Changes to a minibinder against histones H3 and H4

A phenylalanine, one residue from the end of the target chain, marked a largely helical site on a sequence representing histones H3 and H4, proteins that package DNA. A 63-residue minibinder was designed against it. All structures and binding effects here were predicted by computer, not measured in a laboratory.

Target sequence: MSVELPFAPVDTIIRRNAGNLRVSSEATEALTRRIQEQGAERAVGAAERATGDGRKTLMPEDFGVETVPDPDALELPIAPVDRIARLDIKDYRVSMDARIALASLLEAEADTVAAAAAMLARHAGRRTVKGEDIELYDELGPYFE

Starting binder: DDDEDEEIIKKLAKKHPKVAPIGIKIYKARKKEGGDPEDLLKAFKDAYELYEMVKERRKKRRQ

Here is the predicted structure of the unmutated complex.
């Protein structure tokens, strides 16, 4: 999967959840790839819902979002998120509000993963969030459901 | 040493079945990094805190 998101906004998200911990570049890279994978998967699901409703335009409700936030409140840039949404779907329009909705979902997930990774780093007695903290969170995923 | 850990893990998993898989993985990851063998109770306490944080954030996203 090509990297569509810039690393800088993802790094900002990790740092705001890490307290006084340092953040490795590998953690930023790992979270970036995770966000992109989740975004593409959510868009495929959203496209299935739009088709089931007789539509070819993705709307915020196709992502399960009722209230679309102000895009200026988001750290994730909207244009890259739109490109991620289109990776695995064809012949769909993605409304501007749907792009913002997806960005807000991905940012909330990034915040959750970053907070979890920081907790895992602290448990390990480290002062740096590493890529392996992101990977460990992924291994734990089945147990949160 | 490993036998003692397995006995403690069995007891903790019986008492805390929801967080036990998380706690075991956290404990094993700490050992793999070459850290001092932490108290299994600390690993399960941290697993509980992590579990509750993730569940609460996922709940808010659905609302």
């Amino acid at each position: 999967m090509s990297v569509e998101l810039p690393f800088a906004p993802v790094d900002t998200i990790i740092r705001r959840n890490a307290g006084n911990l340092r953040v490795s570049s590998e953690a930023t890279e790992a979270l970036t790839r995770r966000i992109q994978e989740q975004g593409a998967e959510r868009a495929v699901g959203a496209a299935e819902r739009a088709t089931g409703d007789g539509r070819k335009t993705l709307m915020p409700e196709d992502f399960g979002v009722e209230t679309v936030p102000d895009p200026d409140a988001l750290e994730l840039p909207i244009a890259p998120v739109d490109r991620i949404a289109r990776l695995d779907i064809k012949d769909y329009r993605v409304s501007m509000d749907a792009r913002i909705a997806l960005a807000s979902l991905l940012e909330a997930e990034a915040d959750t993963v970053a907070a979890a990774a920081a907790m895992l780093a602290r448990h390990a007695g480290r002062r740096t969030v590493k890529g392996e903290d992101i990977e460990l969170y992924d291994e734990l995923g089945p147990y949160f459901e | 040493d490993d036998d003692e850990d397995e006995e403690i893990i069995k007891k903790l998993a019986k008492k805390h079945p929801k967080v036990a898989p998380i706690g075991i993985k956290i404990y094993k990851a700490r050992k793999k990094e070459g850290g001092d063998p932490e108290d299994l109770l600390k690993a399960f306490k941290d697993a509980y805190e992590l579990y509750e944080m993730v569940k609460e954030r996922r709940k808010k996203r659905r609302q």

That phenylalanine, Phe144, lay against the binder's Ile22, Leu50, Tyr51 and Val54. The binder's second helix also covered the target's Leu120, His123, Leu140 and Tyr143, while its third ran from His123 past Met119 and Ala116 to Thr112 and Glu109. Each mutant was made from, and compared with, the best design so far. All changes were in the binder.

Lys25→Arg + Glu49→Arg left predicted affinity about the same. In the second helix, Lys25 had rested on the target's Leu140 and Tyr143; arginine kept Leu140 but exchanged Tyr143 for a salt bridge with Glu139. In the third, Arg49 lay against the target's Met119, which glutamate had only grazed. The starting design stayed.

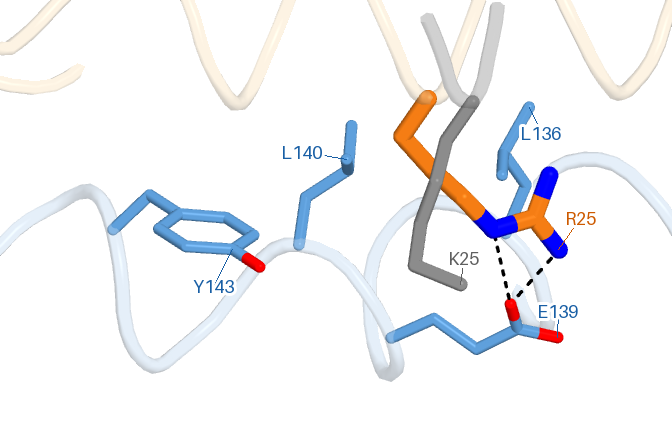
Lys25→Arg beside the target's Leu136, Glu139, Leu140 and Tyr143, with the old side chain gray, the new one orange and target residues blue. The close-ups each come from a single predicted structure, whose polar contacts are dashed; only those that persist from model to model count as bonds in the text.

Per the model, Tyr51→Ser + Arg61→Ile probably left recognition intact. In the third helix, serine almost lost Tyr51's contact with the target's Phe144. Isoleucine lay against Ala108 and Glu109 but could not form Arg61's salt bridge or hydrogen bonds. A new hydrogen bond from the binder's Arg58 to the target's Tyr137 may have compensated. Neither change was kept.

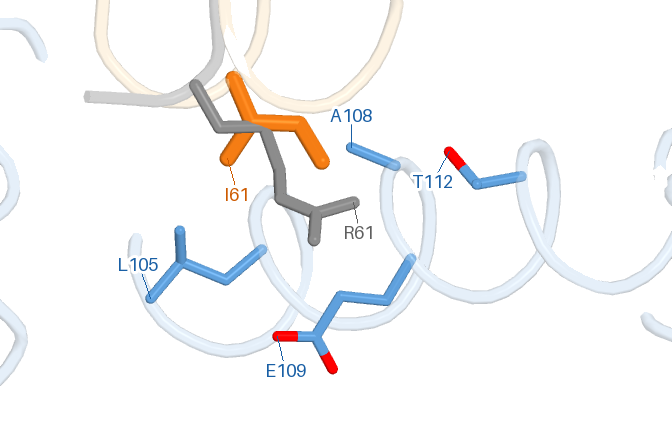
Arg61→Ile with the target's Leu105, Ala108, Glu109 and Thr112.

With Ala29→Gly + Ala43→Gly, the binder was expected to associate less readily, and no reliable bound arrangement emerged. The alanines had only brushed the target's Leu136 and His123, respectively. Glycine favors helices much less than alanine, so the discarded pair may have loosened both contacting helices.

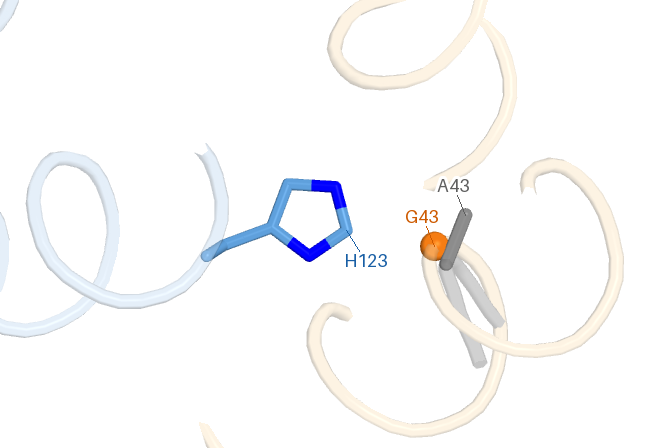
Ala43→Gly near the target's His123.

For Glu49→Ser + Lys55→Met, predicted binding went up. Serine, like glutamate, only grazed the target's Met119. Lys55 had made no lasting contact, whereas methionine settled against Phe144, a suitable partner for a flexible, nonpolar chain. The binder's Lys42 also reached His123, while Leu50 left Leu120. Covering Phe144 plausibly helped, though neither change was tested alone. This became the best design so far.

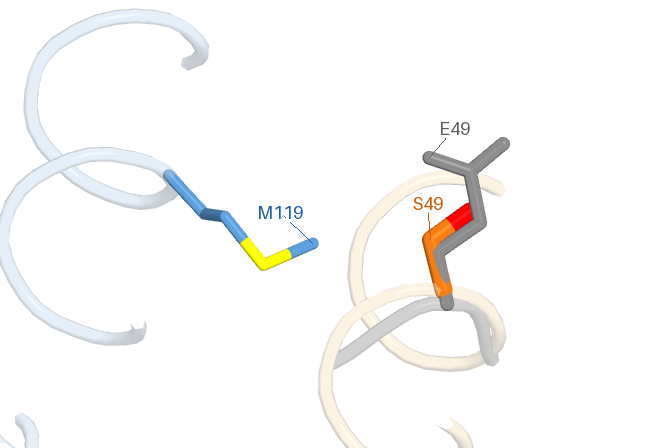
Glu49→Ser next to the target's Met119.

The Met53→Phe mutant was predicted to bind far worse and was dropped. From the third helix, methionine had lain across the target's Ala115, Ala116 and Met119. Phenylalanine lost Ala116, and a new salt bridge from the binder's Lys25 to Glu139 did not rescue it. A broad, rigid ring may have fitted poorly against this helix face.

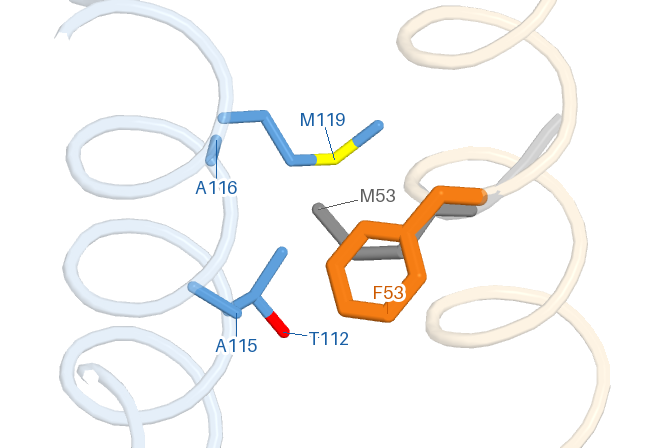
Met53→Phe with the target's Thr112, Ala115, Ala116 and Met119.

Pro21→Met + Met53→Leu did not appreciably alter computed affinity and was not adopted. Methionine took over proline's contact with the target's Tyr143, which the binder's Lys18 now also touched. Leucine held Ala115 and Met119 but lost Ala116, just as phenylalanine had. That suggested the ring's bulk or shape had mattered more than the missing contact.

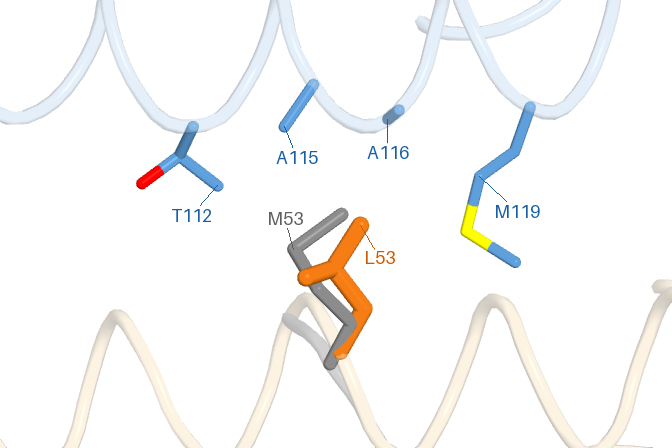
Met53→Leu with the target's Thr112, Ala115, Ala116 and Met119.

In the model, Val54→Ala + Arg58→Ala greatly impaired recognition, leaving no trustworthy placement of the binder. Val54 had fitted against the target's Thr112 and Phe144. One turn along, Arg58 had hydrogen-bonded to the Phe144 backbone and formed a salt bridge with Glu145. Alanine offered less nonpolar surface and no charge, and either loss could have been responsible. Both original residues stayed.

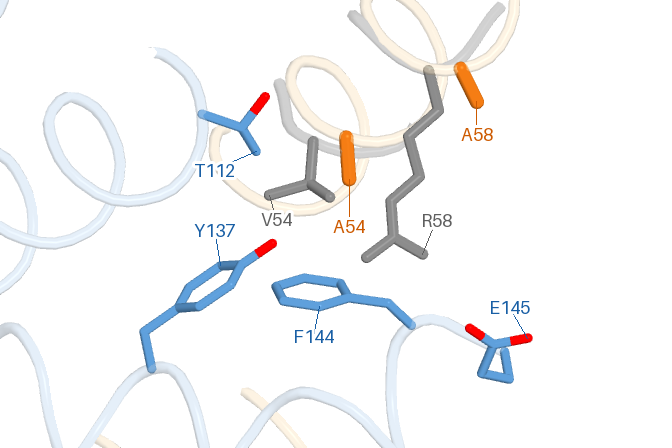
Val54→Ala + Arg58→Ala with the target's Thr112, Tyr137, Phe144 and Glu145.

The Asp46→Thr mutant was expected to associate more readily and became the best design so far. Both side chains, in the third helix, lay against the target's His123 and hydrogen-bonded to it, while the binder's Met53 lost touch with Met119. These contacts did not explain the gain. Possibly a neutral hydroxyl was easier than a carboxylate to shield from water.

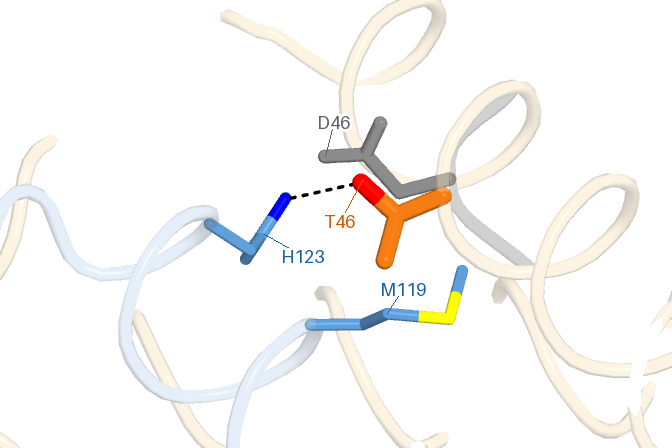
Asp46→Thr beside the target's Met119 and His123.

Predicted binding was flat for Arg30→Lys + Arg61→Gly, which was not kept. In the second helix, lysine preserved arginine's contact with the target's Ala124 and added a hydrogen bond to its backbone. Glycine gave up Arg61's contact with Ala108. As with isoleucine earlier, the arginine at 61 appeared dispensable.

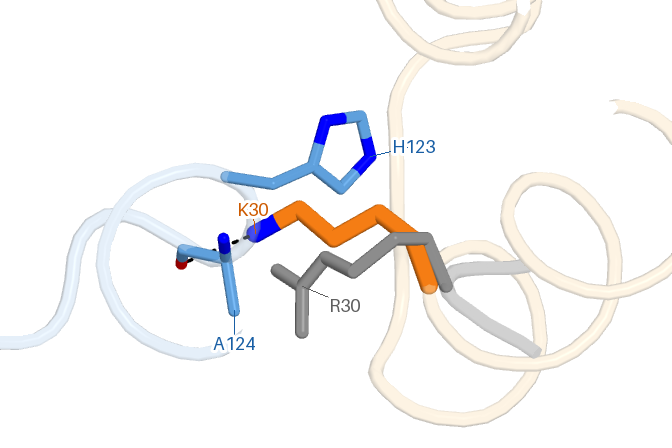
Arg30→Lys near the target's His123 and Ala124.

Met53→Lys was predicted to bind worse and was set aside. Methionine had covered the target's Ala115 and Ala116, whereas lysine left both and lay against Met119. Its charged tip probably suited that nonpolar surface less well than methionine or leucine.

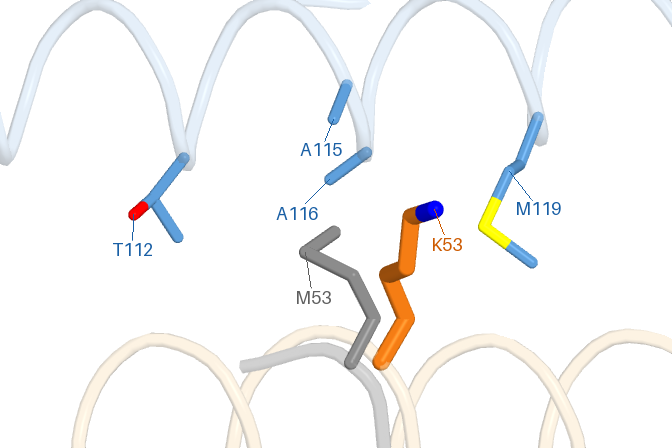
Met53→Lys with the target's Thr112, Ala115, Ala116 and Met119.

Leu50→Phe + Arg58→Lys sharply decreased computed affinity and was rejected. Leu50, midway along the third helix, had sat among the target's Ala116, Met119 and Phe144. The ring lost Met119 and reached Leu120, Tyr137 and Leu140. Lys58 met Phe144 and formed a salt bridge with Glu145, both only brushed by arginine in the best design so far. The added contacts did not help, perhaps because the ring crowded the interface.

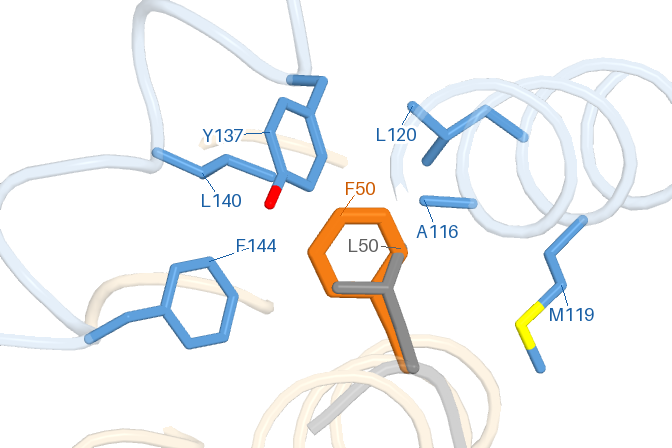
Leu50→Phe among the target's Ala116, Met119, Leu120, Tyr137, Leu140 and Phe144.

Per the model, Arg30→Lys + Arg62→His probably made little difference to recognition. Lysine only skimmed the target's Ala124, where arginine had rested, and neither residue at 62, near the binder's end, held a steady contact. The pair was not retained.

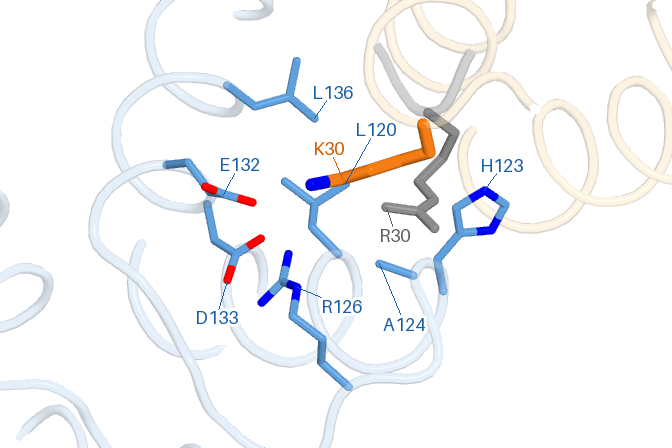
Arg30→Lys near the target's His123, Ala124, Arg126 and Glu132.

With Ala20→Phe + Arg62→Asn, the binder was expected to associate more readily, and this became the best design so far. Neither position, in the second and third helices respectively, touched the target consistently before or after. The only new feature, the binder's Arg61 nearing the target's like-charged Arg42, offered no explanation. An effect on the binder's own fold was possible.

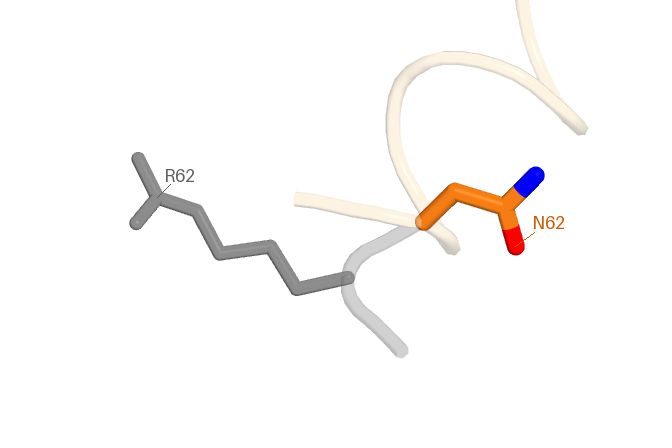
Arg62→Asn, with no target residue close enough to be drawn.

For Ser49→Lys + Leu50→Ile, predicted binding went down. Lysine, like serine, only grazed the target's Met119. Isoleucine kept Met119 and Phe144 but traded Ala116 for Leu120, while the binder's Met53 reached Thr112. Branching next to the backbone may have spoiled leucine's fit, although the lysine could have contributed. Both changes were discarded.

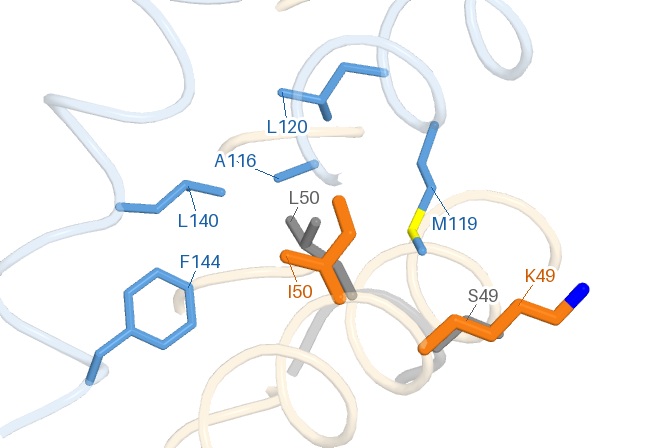
Ser49→Lys + Leu50→Ile with the target's Ala116, Met119, Leu120, Leu140 and Phe144.

The Arg30→Lys + Glu38→Ser mutant was predicted to bind about as well and was not kept. Lysine reproduced the packing and backbone hydrogen bond that arginine now made with the target's Ala124, so either long, basic side chain seemed adequate. Position 38, in a binder loop, had no lasting contact either way.

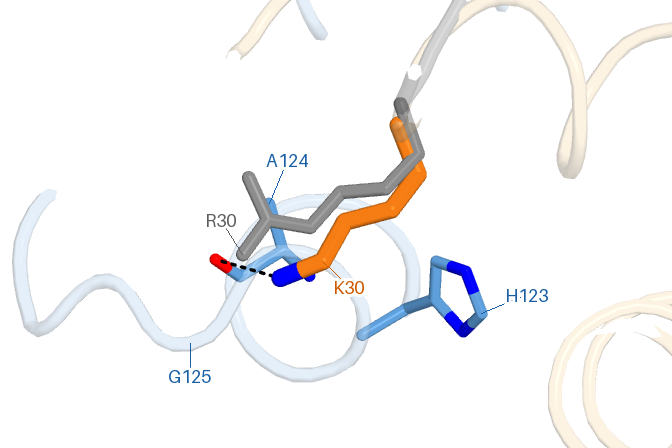
Arg30→Lys with the target's His123, Ala124 and Gly125.

Lys25→Leu left computed affinity essentially unchanged, and lysine stayed. Leucine rested on the same target residues, Leu140 and Tyr143, suggesting that lysine had contributed mainly through its hydrocarbon stem rather than its charge.

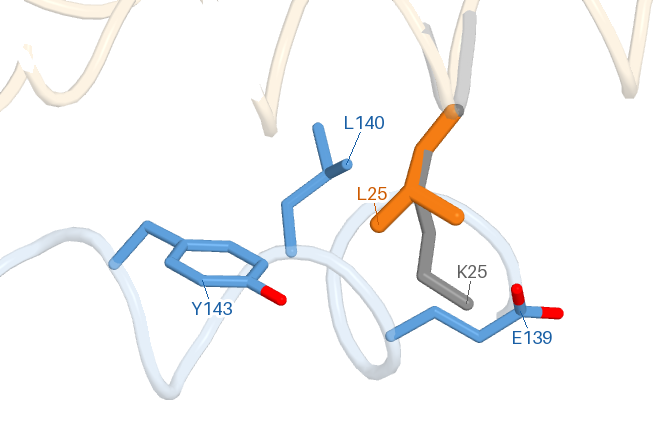
Lys25→Leu beside the target's Glu139, Leu140 and Tyr143.

In the model, Leu12→Ile + Leu50→Ile severely impaired recognition and was dropped. Position 12, in the first helix, made no steady target contact. Ile50 again exchanged the target's Ala116 for Leu120. Contacts shifted elsewhere too: the binder's Lys18 and Lys25 left Tyr143, and Val54 left Thr112. The repeated loss cast suspicion on Ile50, while Ile12 may have disturbed the binder's own packing.

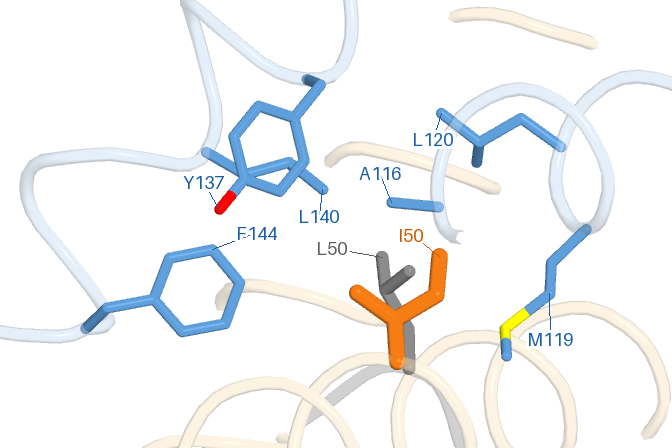
Leu50→Ile among the target's Ala116, Met119, Leu120, Tyr137, Leu140 and Phe144.

The Ala29→Ser + Thr46→Ile mutant was expected to associate far less readily and was not adopted. Serine kept alanine's contact with the target's Leu136 but put a polar group against it. Isoleucine still touched His123 but could not hydrogen-bond to it. The binder's Lys42 also lost His123, although Arg30 gained a hydrogen bond to its backbone. Either change could have caused the decline.

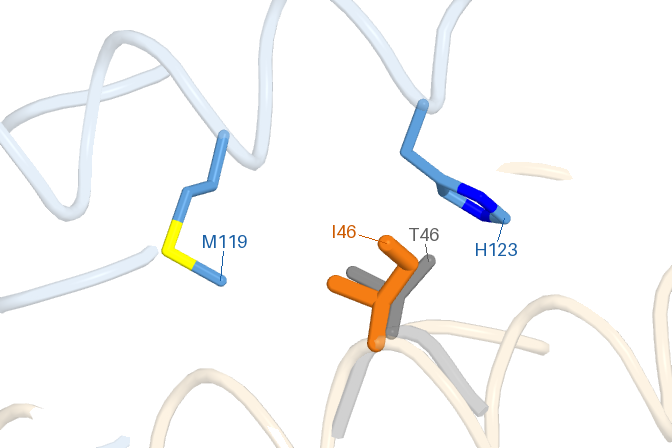
Thr46→Ile beside the target's Met119 and His123.

Predicted binding went down for Lys18→Phe + Thr46→Ala, which was also discarded. In the second helix, phenylalanine kept lysine's contact with the target's Tyr143. Alanine touched His123 without a hydrogen bond, and a new salt bridge from the binder's Arg58 to Glu109 did not make up the deficit. Together with the isoleucine result, this suggested a role for threonine's hydroxyl, though both mutants carried another change.

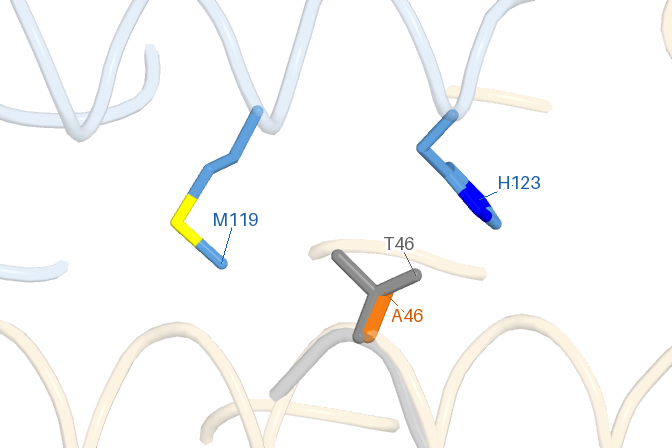
Thr46→Ala beside the target's Met119 and His123.

The best design overall carried Ala20→Phe + Asp46→Thr + Glu49→Ser + Lys55→Met + Arg62→Asn. It was predicted to bind far better than the starting design, with a confidently modelled interface.

Final binder: DDDEDEEIIKKLAKKHPKVFPIGIKIYKARKKEGGDPEDLLKAFKTAYSLYEMVMERRKKRNQ

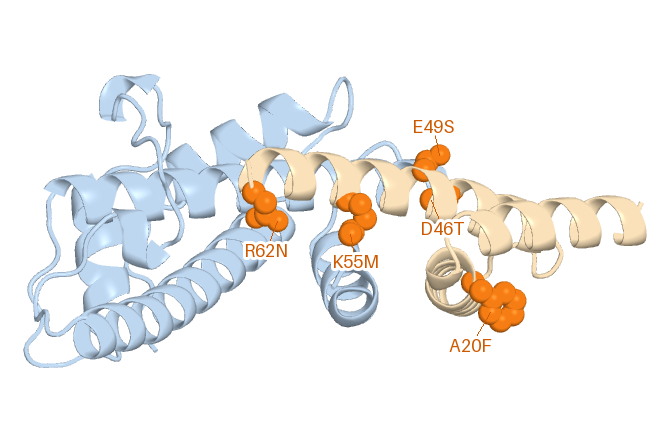
The whole final complex, with the target pale blue, the binder pale orange and side chains that differ from the start as orange spheres.

The predictions favored nonpolar cover for the target's Phe144, supplied by the binder's Ile22, Leu50, Tyr51, Val54 and Met55, with Arg58 bonding to its backbone. Leucine appeared best suited to binder position 50, and methionine or leucine to 53, over the target's Ala115. The target's His123 seemed to prefer a small, neutral hydrogen-bonding partner, with threonine at 46 the only gain traced to a single change. The binder's second helix completed the interface across Leu120, Leu136, Leu140 and Tyr143, and positions 25, 30 and 61 tolerated the alternatives tried.

The predictions argued most directly against phenylalanine or lysine at 53. From paired changes, they also disfavored phenylalanine or isoleucine at 50, losing the hydrogen bond at 46, shortening 54 and 58 together, and glycines at 29 and 43. Well-fitting side chains appeared to matter more than added bulk or extra salt bridges.